The target was a helicase associated domain-containing protein from Streptomyces.

Target sequence: MRAGRGADTEGGLPIGKDALGSWVKRQCTLYTSLHPDQQHLLAAIGITLEAAQARVGPRDSRRRTTTPRFETDVAHARSYAAQHGHLASHAGEEHEGFPIGRWLAEHRQRARKTMGTSPQARVLASLDPWWNPPWPMRWQYAYHHARTHPDAPRAARWITAQRRAGPLLHPDQQQLLADIGISVGRLSFQRGPSCSL

Starting nanobody binder, numbered sequentially along its chain: QVQLQESGGGLVQAGGSLRLSCAASGRTSDDDLMGWFRQAPGTEREFVAAIYGISGSSYYADSVKGRFTISIDKAKNTVYLQMNSLKPEDTAVYYCAAIVEDPYGDYYLYWGQGTQVTVSS

In silico complex, binder last:
């Protein structure tokens, strides 16, 4: 997650008029790229999507619209997401003759530069909230392959590796695995005393 | 293939700071996931912090959030753990860990030798 759960600060809002205003503006600018739990917390203090869009103001409106080229090309991403339920294409993948893998990779690179605030990034996030995760895309692709083909030998090997790696995995990766029945908790999955009896 | 060398452990008084380093040698990539675990006597290893090299995204155990900061210097293949506001409960052997993908797509978990951190009252 670009704004990440770890970006949520305990201790509340910054003190002082300028610091508070800058913090609020940053949250409004990044609003659609925040985790839903962060959006919910912001809504509790009066920052909703509508309020966030109003606070960005006219000078940011030049960045709030997509380009005609993007609007043409994104139809392929919409079609891909409708068919697959995600945007985790591998780099060489084509869809309807369109180079969707390279196209998405380029947009992920651009999103890093804008911290996910561009109108293009917001559209892509609406199709798949994990379209640009903090982990490598090959992990996200492998996850969806394992979800849809759990009996394939490659998926079985990948799942075994996730169980060994589990304690290091991002909390959201751990949750994604749990959603398909794969628990990768801490290393304490070693056999306990009851197993050694 | 991959070797992890920790350094920076030692004795410090409560409220103090230490910075741990973990230098990786051998085959590594920007996609590698690196992090820190710790183990106190009579306990299981517990997760402390991790970072993805490619994105710079980091995450922490709740017990260290706000006090510890993980970072990476990609040019040196070195991961750091800045530990501030140390408590006696932070006393443990700290282990560096890395997940590395081999050329065949298999993932391997590597461990360092560990470095002792002791926080006195």
């Amino acid at each position: 997650m670009r704004a990440g759960r770890g970006a949520d600060t305990e201790g509340g809002l910054p003190i002082g008029k300028d610091a508070l205003g800058s913090w609020v503006k940053r949250q409004c600018t990044l609003y659609t790229s925040l985790h839903p739990d962060q959006q919910h917390l912001l809504a509790a203090i009066g920052i909703t999507l509508e309020a966030a869009q109003a606070r960005v103001g006219p000078r940011d409106s030049r960045r709030r619209t997509t380009t005609p080229r993007f609007e043409t090309d994104v139809a392929h991403a919409r079609s891909y997401a409708a068919q697959h339920g995600h945007l985790a294409s591998h780099a060489g993948e084509e869809h309807e003759g369109f180079p969707i893998g390279r196209w998405l990779a380029e947009h992920r690179q651009r999103a890093r530069k804008t911290m996910g605030t561009s109108p293009q990034a917001r559209v892509l996030a609406s199709l798949d909230p994990w379209w640009n995760p903090p982990w490598p895309m090959r992990w996200q692709y492998a996850y969806h392959h394992a979800r849809t083909h759990p009996d394939a030998p490659r998926a079985a090997r990948w799942i075994t590796a996730q169980r060994r790696a589990g304690p290091l995995l991002h909390p959201d990766q751990q949750q994604l695995l749990a959603d398909i029945g794969i628990s990768v908790g801490r290393l304490s999955f070693q056999r306990g005393p009851s197993c050694s009896l | 293939q991959v070797q992890l060398q920790e350094s920076g452990g030692g004795l410090v008084q409560a409220g103090g700071s230490l910075r741990l380093s973990c230098a990786a040698s051998g085959r590594t990539s920007d996609d590698d996931l690196m992090g820190w675990f710790r183990q106190a006597p009579g306990t299981e290893r517990e997760f402390v912090a991790a970072i993805y090299g490619i994105s710079g995204s980091s995450y922490y155990a709740d017990s260290v959030k706000g006090r510890f900061t993980i970072s990476i210097d990609k040019a040196k293949n070195t991961v750091y753990l800045q530990m501030n506001s140390l408590k006696p409960e932070d006393t443990a052997v700290y282990y560096c860990a890395a997940i590395v993908e081999d050329p065949y797509g298999d993932y391997y978990l590597y461990w360092g030798q560990g470095t002792q951190v002791t926080v006195s009252s």

All structures, and all judgments of whether binding rose, fell or held, were computed rather than measured.

The first mutant changed binder Ile99 to His, Asp106 to Gln and Tyr107 to Gly, and was predicted to bind more tightly than the starting design. As the pose shifted, His99 traded packing against target Leu168 for a hydrogen bond to the target's Ala161 backbone. Gln106 gave up a salt bridge to target Arg157, while Gly107 kept a backbone hydrogen bond to target Arg164. These CDR3 mutations shared the credit, and the mutant became the template for further changes.

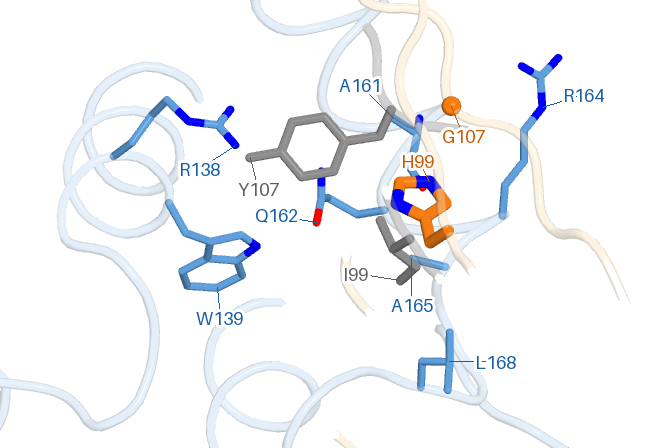
Binder Tyr107 to Gly and Ile99 to His (old side chains gray, new orange) near target Ala161, Arg164 and Leu168 (blue). Only one of the repeated predictions is pictured each time, with dashes for its possible hydrogen bonds; only those that persist from model to model count as bonds in the text.

Against this template, Gly107 to Leu was predicted to make a far poorer binder. Glycine had bonded to target Arg164 through its backbone, and the mutant could not be placed reliably, leaving the cause unexplained.

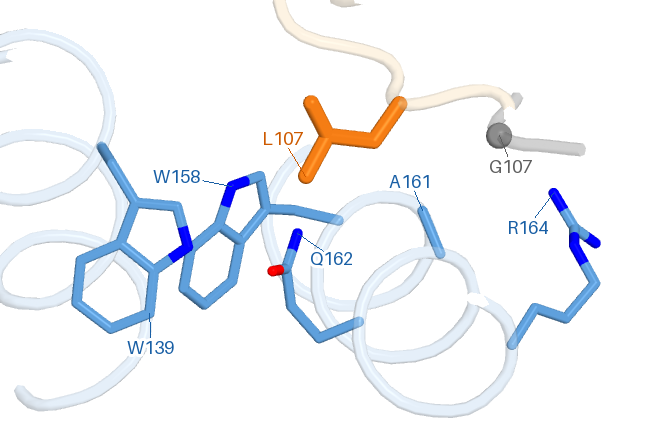
Binder Gly107 to Leu near target Ala161 and Arg164.

With Gly35 to Asp, Tyr59 to Leu and Ala98 to Lys, the modelled grip was far looser, and no dependable complex emerged. Binder Tyr59 had hydrogen-bonded to the backbone of target Leu168 and His170, which leucine's side chain cannot do. New charges near target Leu168 may also have hurt.

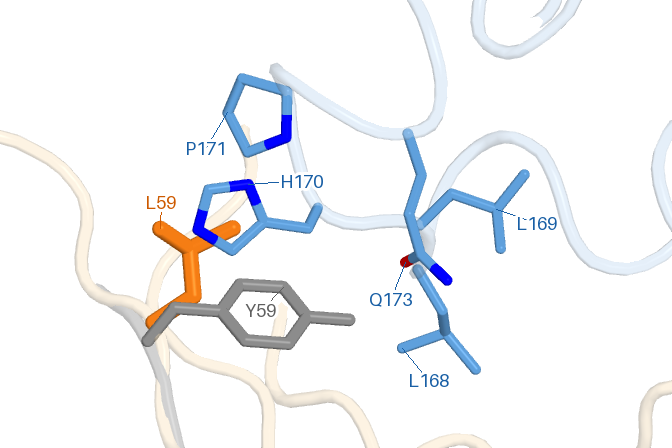
Binder Tyr59 to Leu beside target Leu168 through Pro171.

Thr28 to Ile with Ser55 to Thr was computed to be strongly affinity-enhancing, and became the template. Position 28 made no lasting contact either way. Ser55 had also lacked one, but Thr55 hydrogen-bonded to the backbone of target Pro134 and packed against that residue, a plausible use of its hydroxyl and methyl groups. In the shifted pose, binder Ile54 met target Pro136, and the binder's Tyr104 backbone bonded to target Arg157. Neither mutation was tested alone.

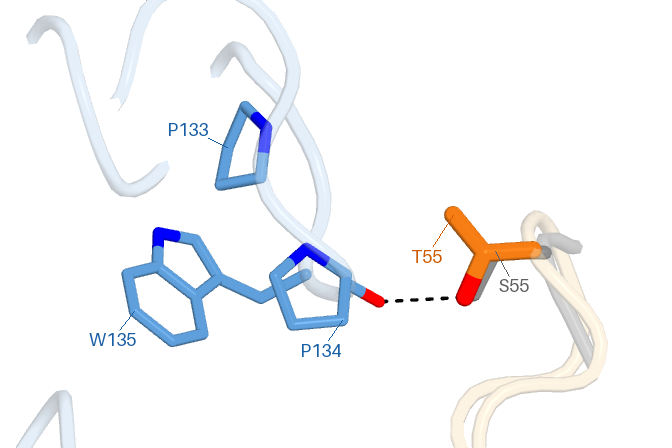
Binder Ser55 to Thr beside target Pro133, Pro134 and Trp135.

For Leu33 to Phe with Thr55 to Ile, predicted binding deteriorated sharply, and the pose became uncertain. Isoleucine lacks the hydroxyl that probably bonded to target Pro134, and phenylalanine may have fitted poorly where binder Leu33 had rested against target Leu168 and Leu169.

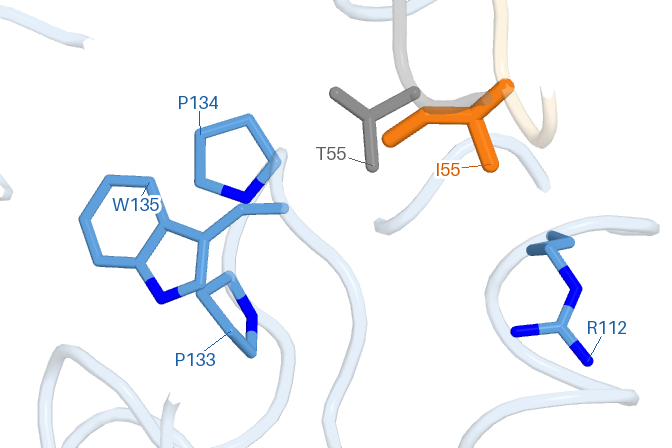
Binder Thr55 to Ile near target Pro134 and Trp135.

The mutant carrying Thr55 to Gln and Tyr59 to Val was expected to bind much more loosely. It had no trustworthy pose. Both old residues had hydrogen-bonded to the target's backbone, and valine was probably too small to cover target Leu169, His170 and Pro171.

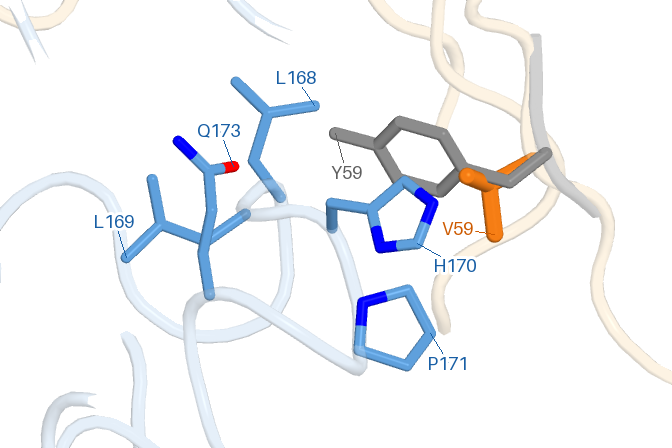
Binder Tyr59 to Val beside target Leu169, His170 and Pro171.

Ala50 to Ile, Gly107 to Tyr and Leu109 to Phe were predicted to leave a much poorer binder, which could not be positioned with confidence. Binder Ala50 and Leu109 had only grazed target Leu168. All three side chains grew, so crowding was possible, although the starting design had accommodated Tyr107.

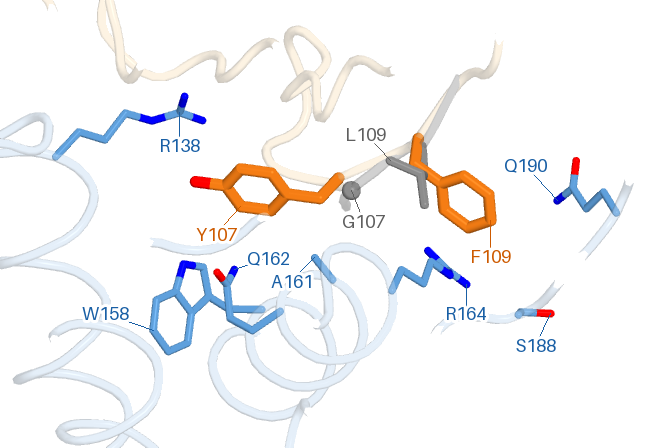
Binder Gly107 to Tyr and Leu109 to Phe near target Ala161 and Arg164.

After Tyr52 to Leu, Thr55 to Phe and Glu101 to Ile, the computed grip was far weaker. The old residues had hydrogen-bonded to target Gln173, Pro134 and Gln162, respectively. Their nonpolar replacements presumably forfeited those bonds, though no reliable structure was available to show it.

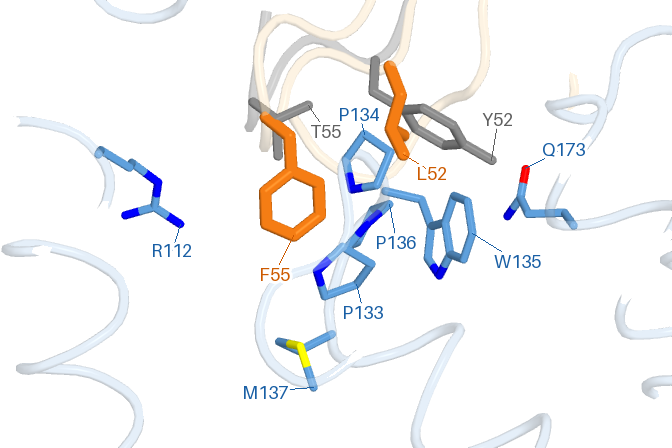
Binder Tyr52 to Leu and Thr55 to Phe near target Pro134, Trp135 and Gln173.

Ser57 to Asp, Asp102 to Asn and Gly107 to Ala were together predicted to be strongly affinity-reducing, with no settled pose. Ser57 had lain against target Pro134, Gly107 had bonded to target Arg164, and Asp102 had lacked a steady partner. These contacts did not single out a cause.

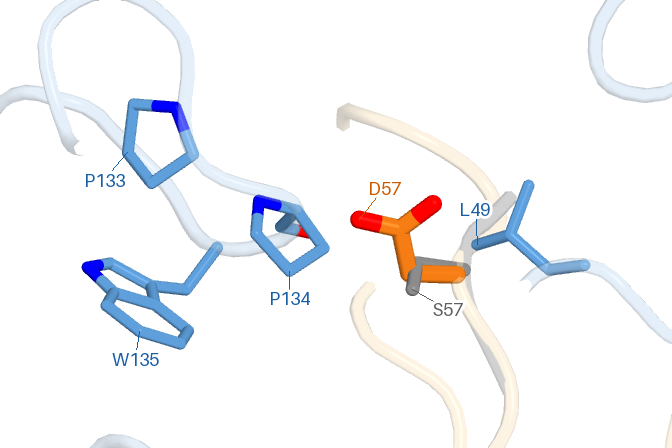
Binder Ser57 to Asp near target Pro134 and Trp135.

With Tyr59 to Trp alone, predicted binding improved, and this mutant became the template. Tryptophan lost the hydrogen bond to target His170 but kept the one to Leu168, and packed along the whole target stretch from Leu168 to Pro171. Its broader ring probably repaid the lost bond. Elsewhere, binder Thr55 reached target Trp135, and the binder's Pro103 backbone bonded to target Arg154.

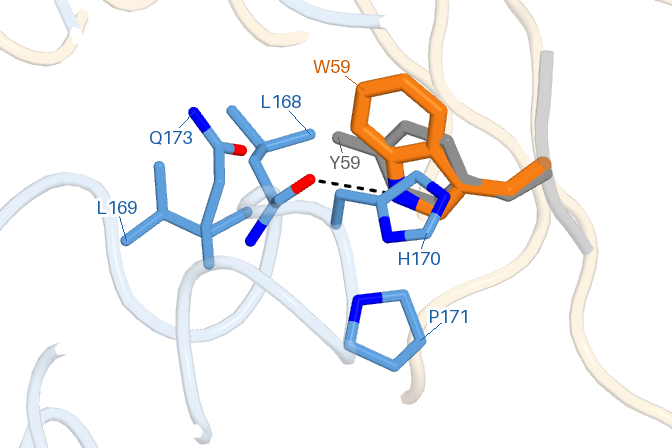
Binder Tyr59 to Trp beside target Leu168 through Pro171.

Glu101 to Ile, Gly105 to Leu and Gly107 to Thr gave expected binding on par with the template, which was retained. In a shifted pose, Ile101 and Leu105 packed against target Arg138, replacing Glu101's salt bridge, and position 107 switched its hydrogen bond from target Arg164 to Gln162. The gains apparently balanced the losses, which included binder Ser57's hold on target Pro134.

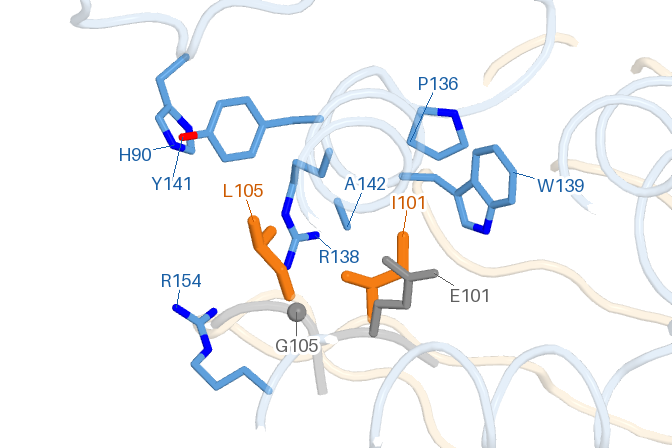
Binder Gly105 to Leu and Glu101 to Ile near target Arg138, Trp139 and Tyr141.

His99 to Asn, Tyr104 to Pro and Gly107 to Leu were predicted to make a poorer binder. Asn99 lost the hydrogen bond to target Ala161, and Pro104 the one to target Arg157. The pose moved, also breaking binder Trp59's bond to target Leu168. Leu107 kept the backbone bond to target Arg164, so leucine could fit in this setting.

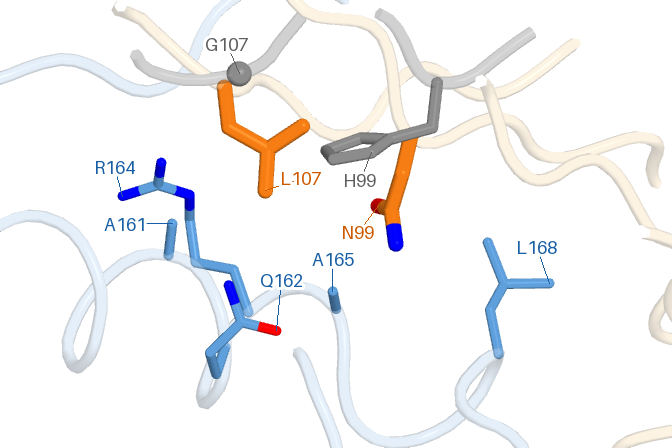
Binder His99 to Asn and Gly107 to Leu near target Ala161, Arg164 and Ala165.

The Glu101 to Pro mutant's modelled grip was far looser than the template's. Proline lost both the salt bridge to target Arg138 and the hydrogen bond to target Gln162, and binder Pro103 let go of target Arg154. Since Ile101 had been tolerated in one combination, proline's constrained backbone may have mattered beyond the missing charge.

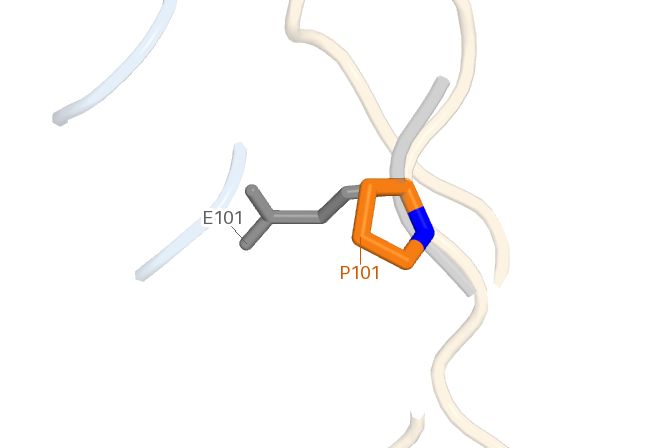
Close-up of binder Glu101 to Pro.

Asp32 to Val, Ser57 to Leu and Leu109 to Lys were computed to be affinity-neutral together, and were not kept. Binder positions 32 and 101 lost their salt bridges to target Arg138. In apparent compensation, Leu57 exchanged a hydrogen bond for wider packing across target Pro134, Trp135 and His170, and Lys109 bonded to the target's Arg164 backbone.

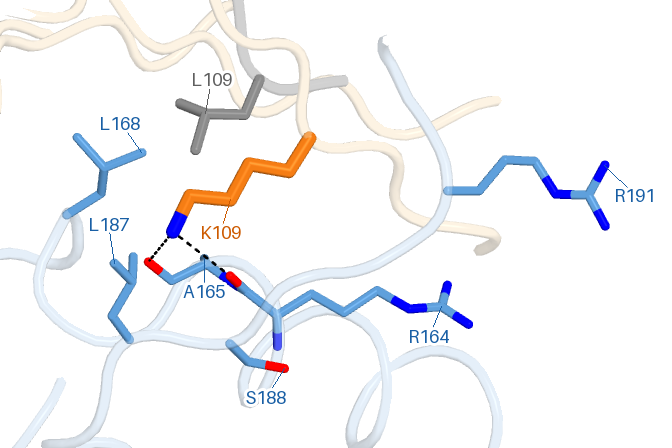
Binder Leu109 to Lys near target Arg164 and Leu168.

For Thr55 to Lys, Ser57 to Ala and Leu109 to Asp, predicted binding stayed about level, and the template stood. Both hydrogen bonds to target Pro134 disappeared, as did binder His99's bond and Glu101's salt bridge. A new salt bridge from Asp109 to target Arg164 may have offset these losses.

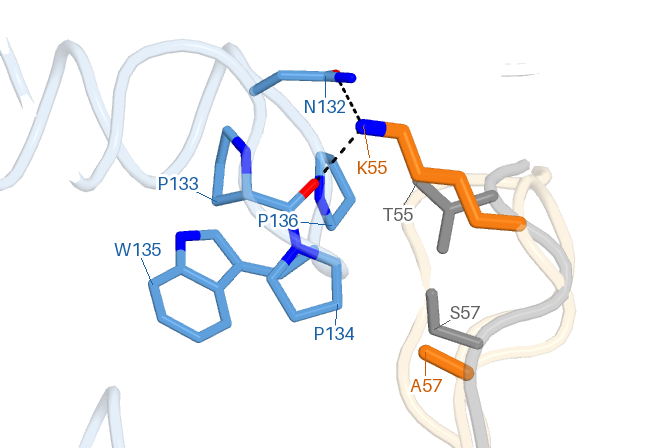
Binder Thr55 to Lys and Ser57 to Ala near target Pro134 and Trp135.

The mutant with Leu33 to Asp, Trp59 to Tyr and His99 to Tyr was expected to bind far more loosely, and yielded no convincing complex. Tyr59 had served in earlier templates, so suspicion fell more on the charge introduced beside target Leu168 and Leu169, or the larger ring beside target Ala161 and Ala165.

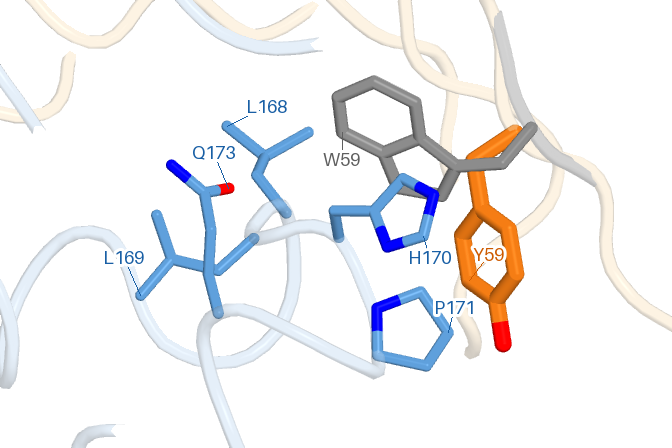
Binder Trp59 to Tyr beside target Leu168 through Pro171.

Asp31 to Tyr was predicted to leave binding essentially unchanged, and was not adopted. Tyrosine still lay against target Pro136 and Arg138, although binder positions 31 and 101 lost their salt bridges to that arginine. Packing may have been enough here.

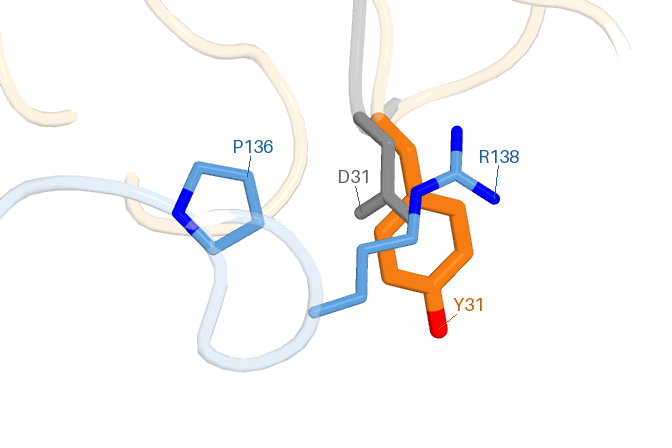
Binder Asp31 to Tyr beside target Pro136 and Arg138.

With Tyr104 to His, the computed grip was about the same, and the template stayed. The hydrogen bond to target Arg157 survived, probably because it came from the binder's backbone and needed neither ring.

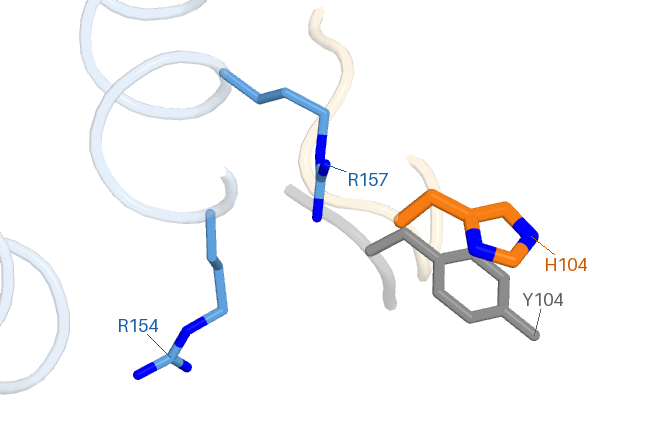
Binder Tyr104 to His near target Arg154 and Arg157.

The best design carried Thr28 to Ile, Ser55 to Thr, Tyr59 to Trp, Ile99 to His, Asp106 to Gln and Tyr107 to Gly. It was predicted to bind far better than the start, with a confidently modelled interface.

Final sequence: QVQLQESGGGLVQAGGSLRLSCAASGRISDDDLMGWFRQAPGTEREFVAAIYGITGSSWYADSVKGRFTISIDKAKNTVYLQMNSLKPEDTAVYYCAAHVEDPYGQGYLYWGQGTQVTVSS

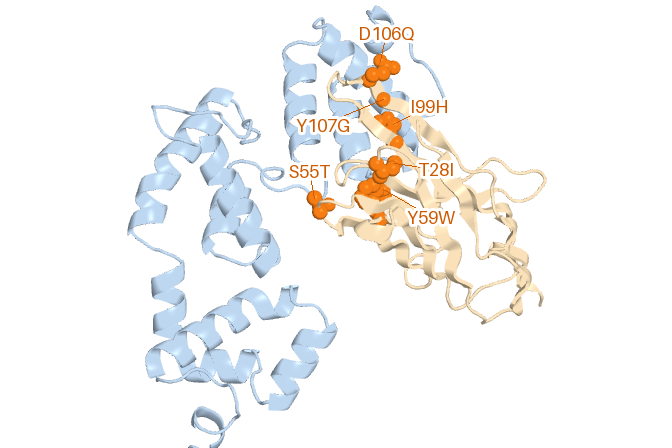
The final complex, with the target pale blue, the binder pale orange and the side chains that differ from the start as orange spheres.

Overall, the predictions favored a binder that covered target Leu168 and its neighbours with nonpolar side chains: Leu33, Phe37, Phe47, Ala50 and Trp59, the last being the only improvement isolated by a single mutation. Along target Pro134 to Pro136, they favored the binder's aromatic Tyr52, nonpolar Ile54 and small hydroxyl-bearing Thr55 and Ser57, although the hydrogen bonds of those two could be traded for other contacts.

In CDR3, the favored arrangement had His99 hydrogen-bonding to target Ala161, and the backbone at binder positions 103, 104 and 107 bonding to target Arg154, Arg157 and Arg164. The binder's acidic Asp31, Asp32 and Glu101 surrounded target Arg138, though none of their salt bridges appeared indispensable.

The clearest things to avoid in the binder were Pro101 and Leu107, each of which sharply lowered predicted binding alone. Smaller aliphatic residues at 52 or 59, Phe or Asp at 33, and Ile, Gln or Phe at 55 were also disfavored, but were seen only in combinations, so their individual costs remained unknown.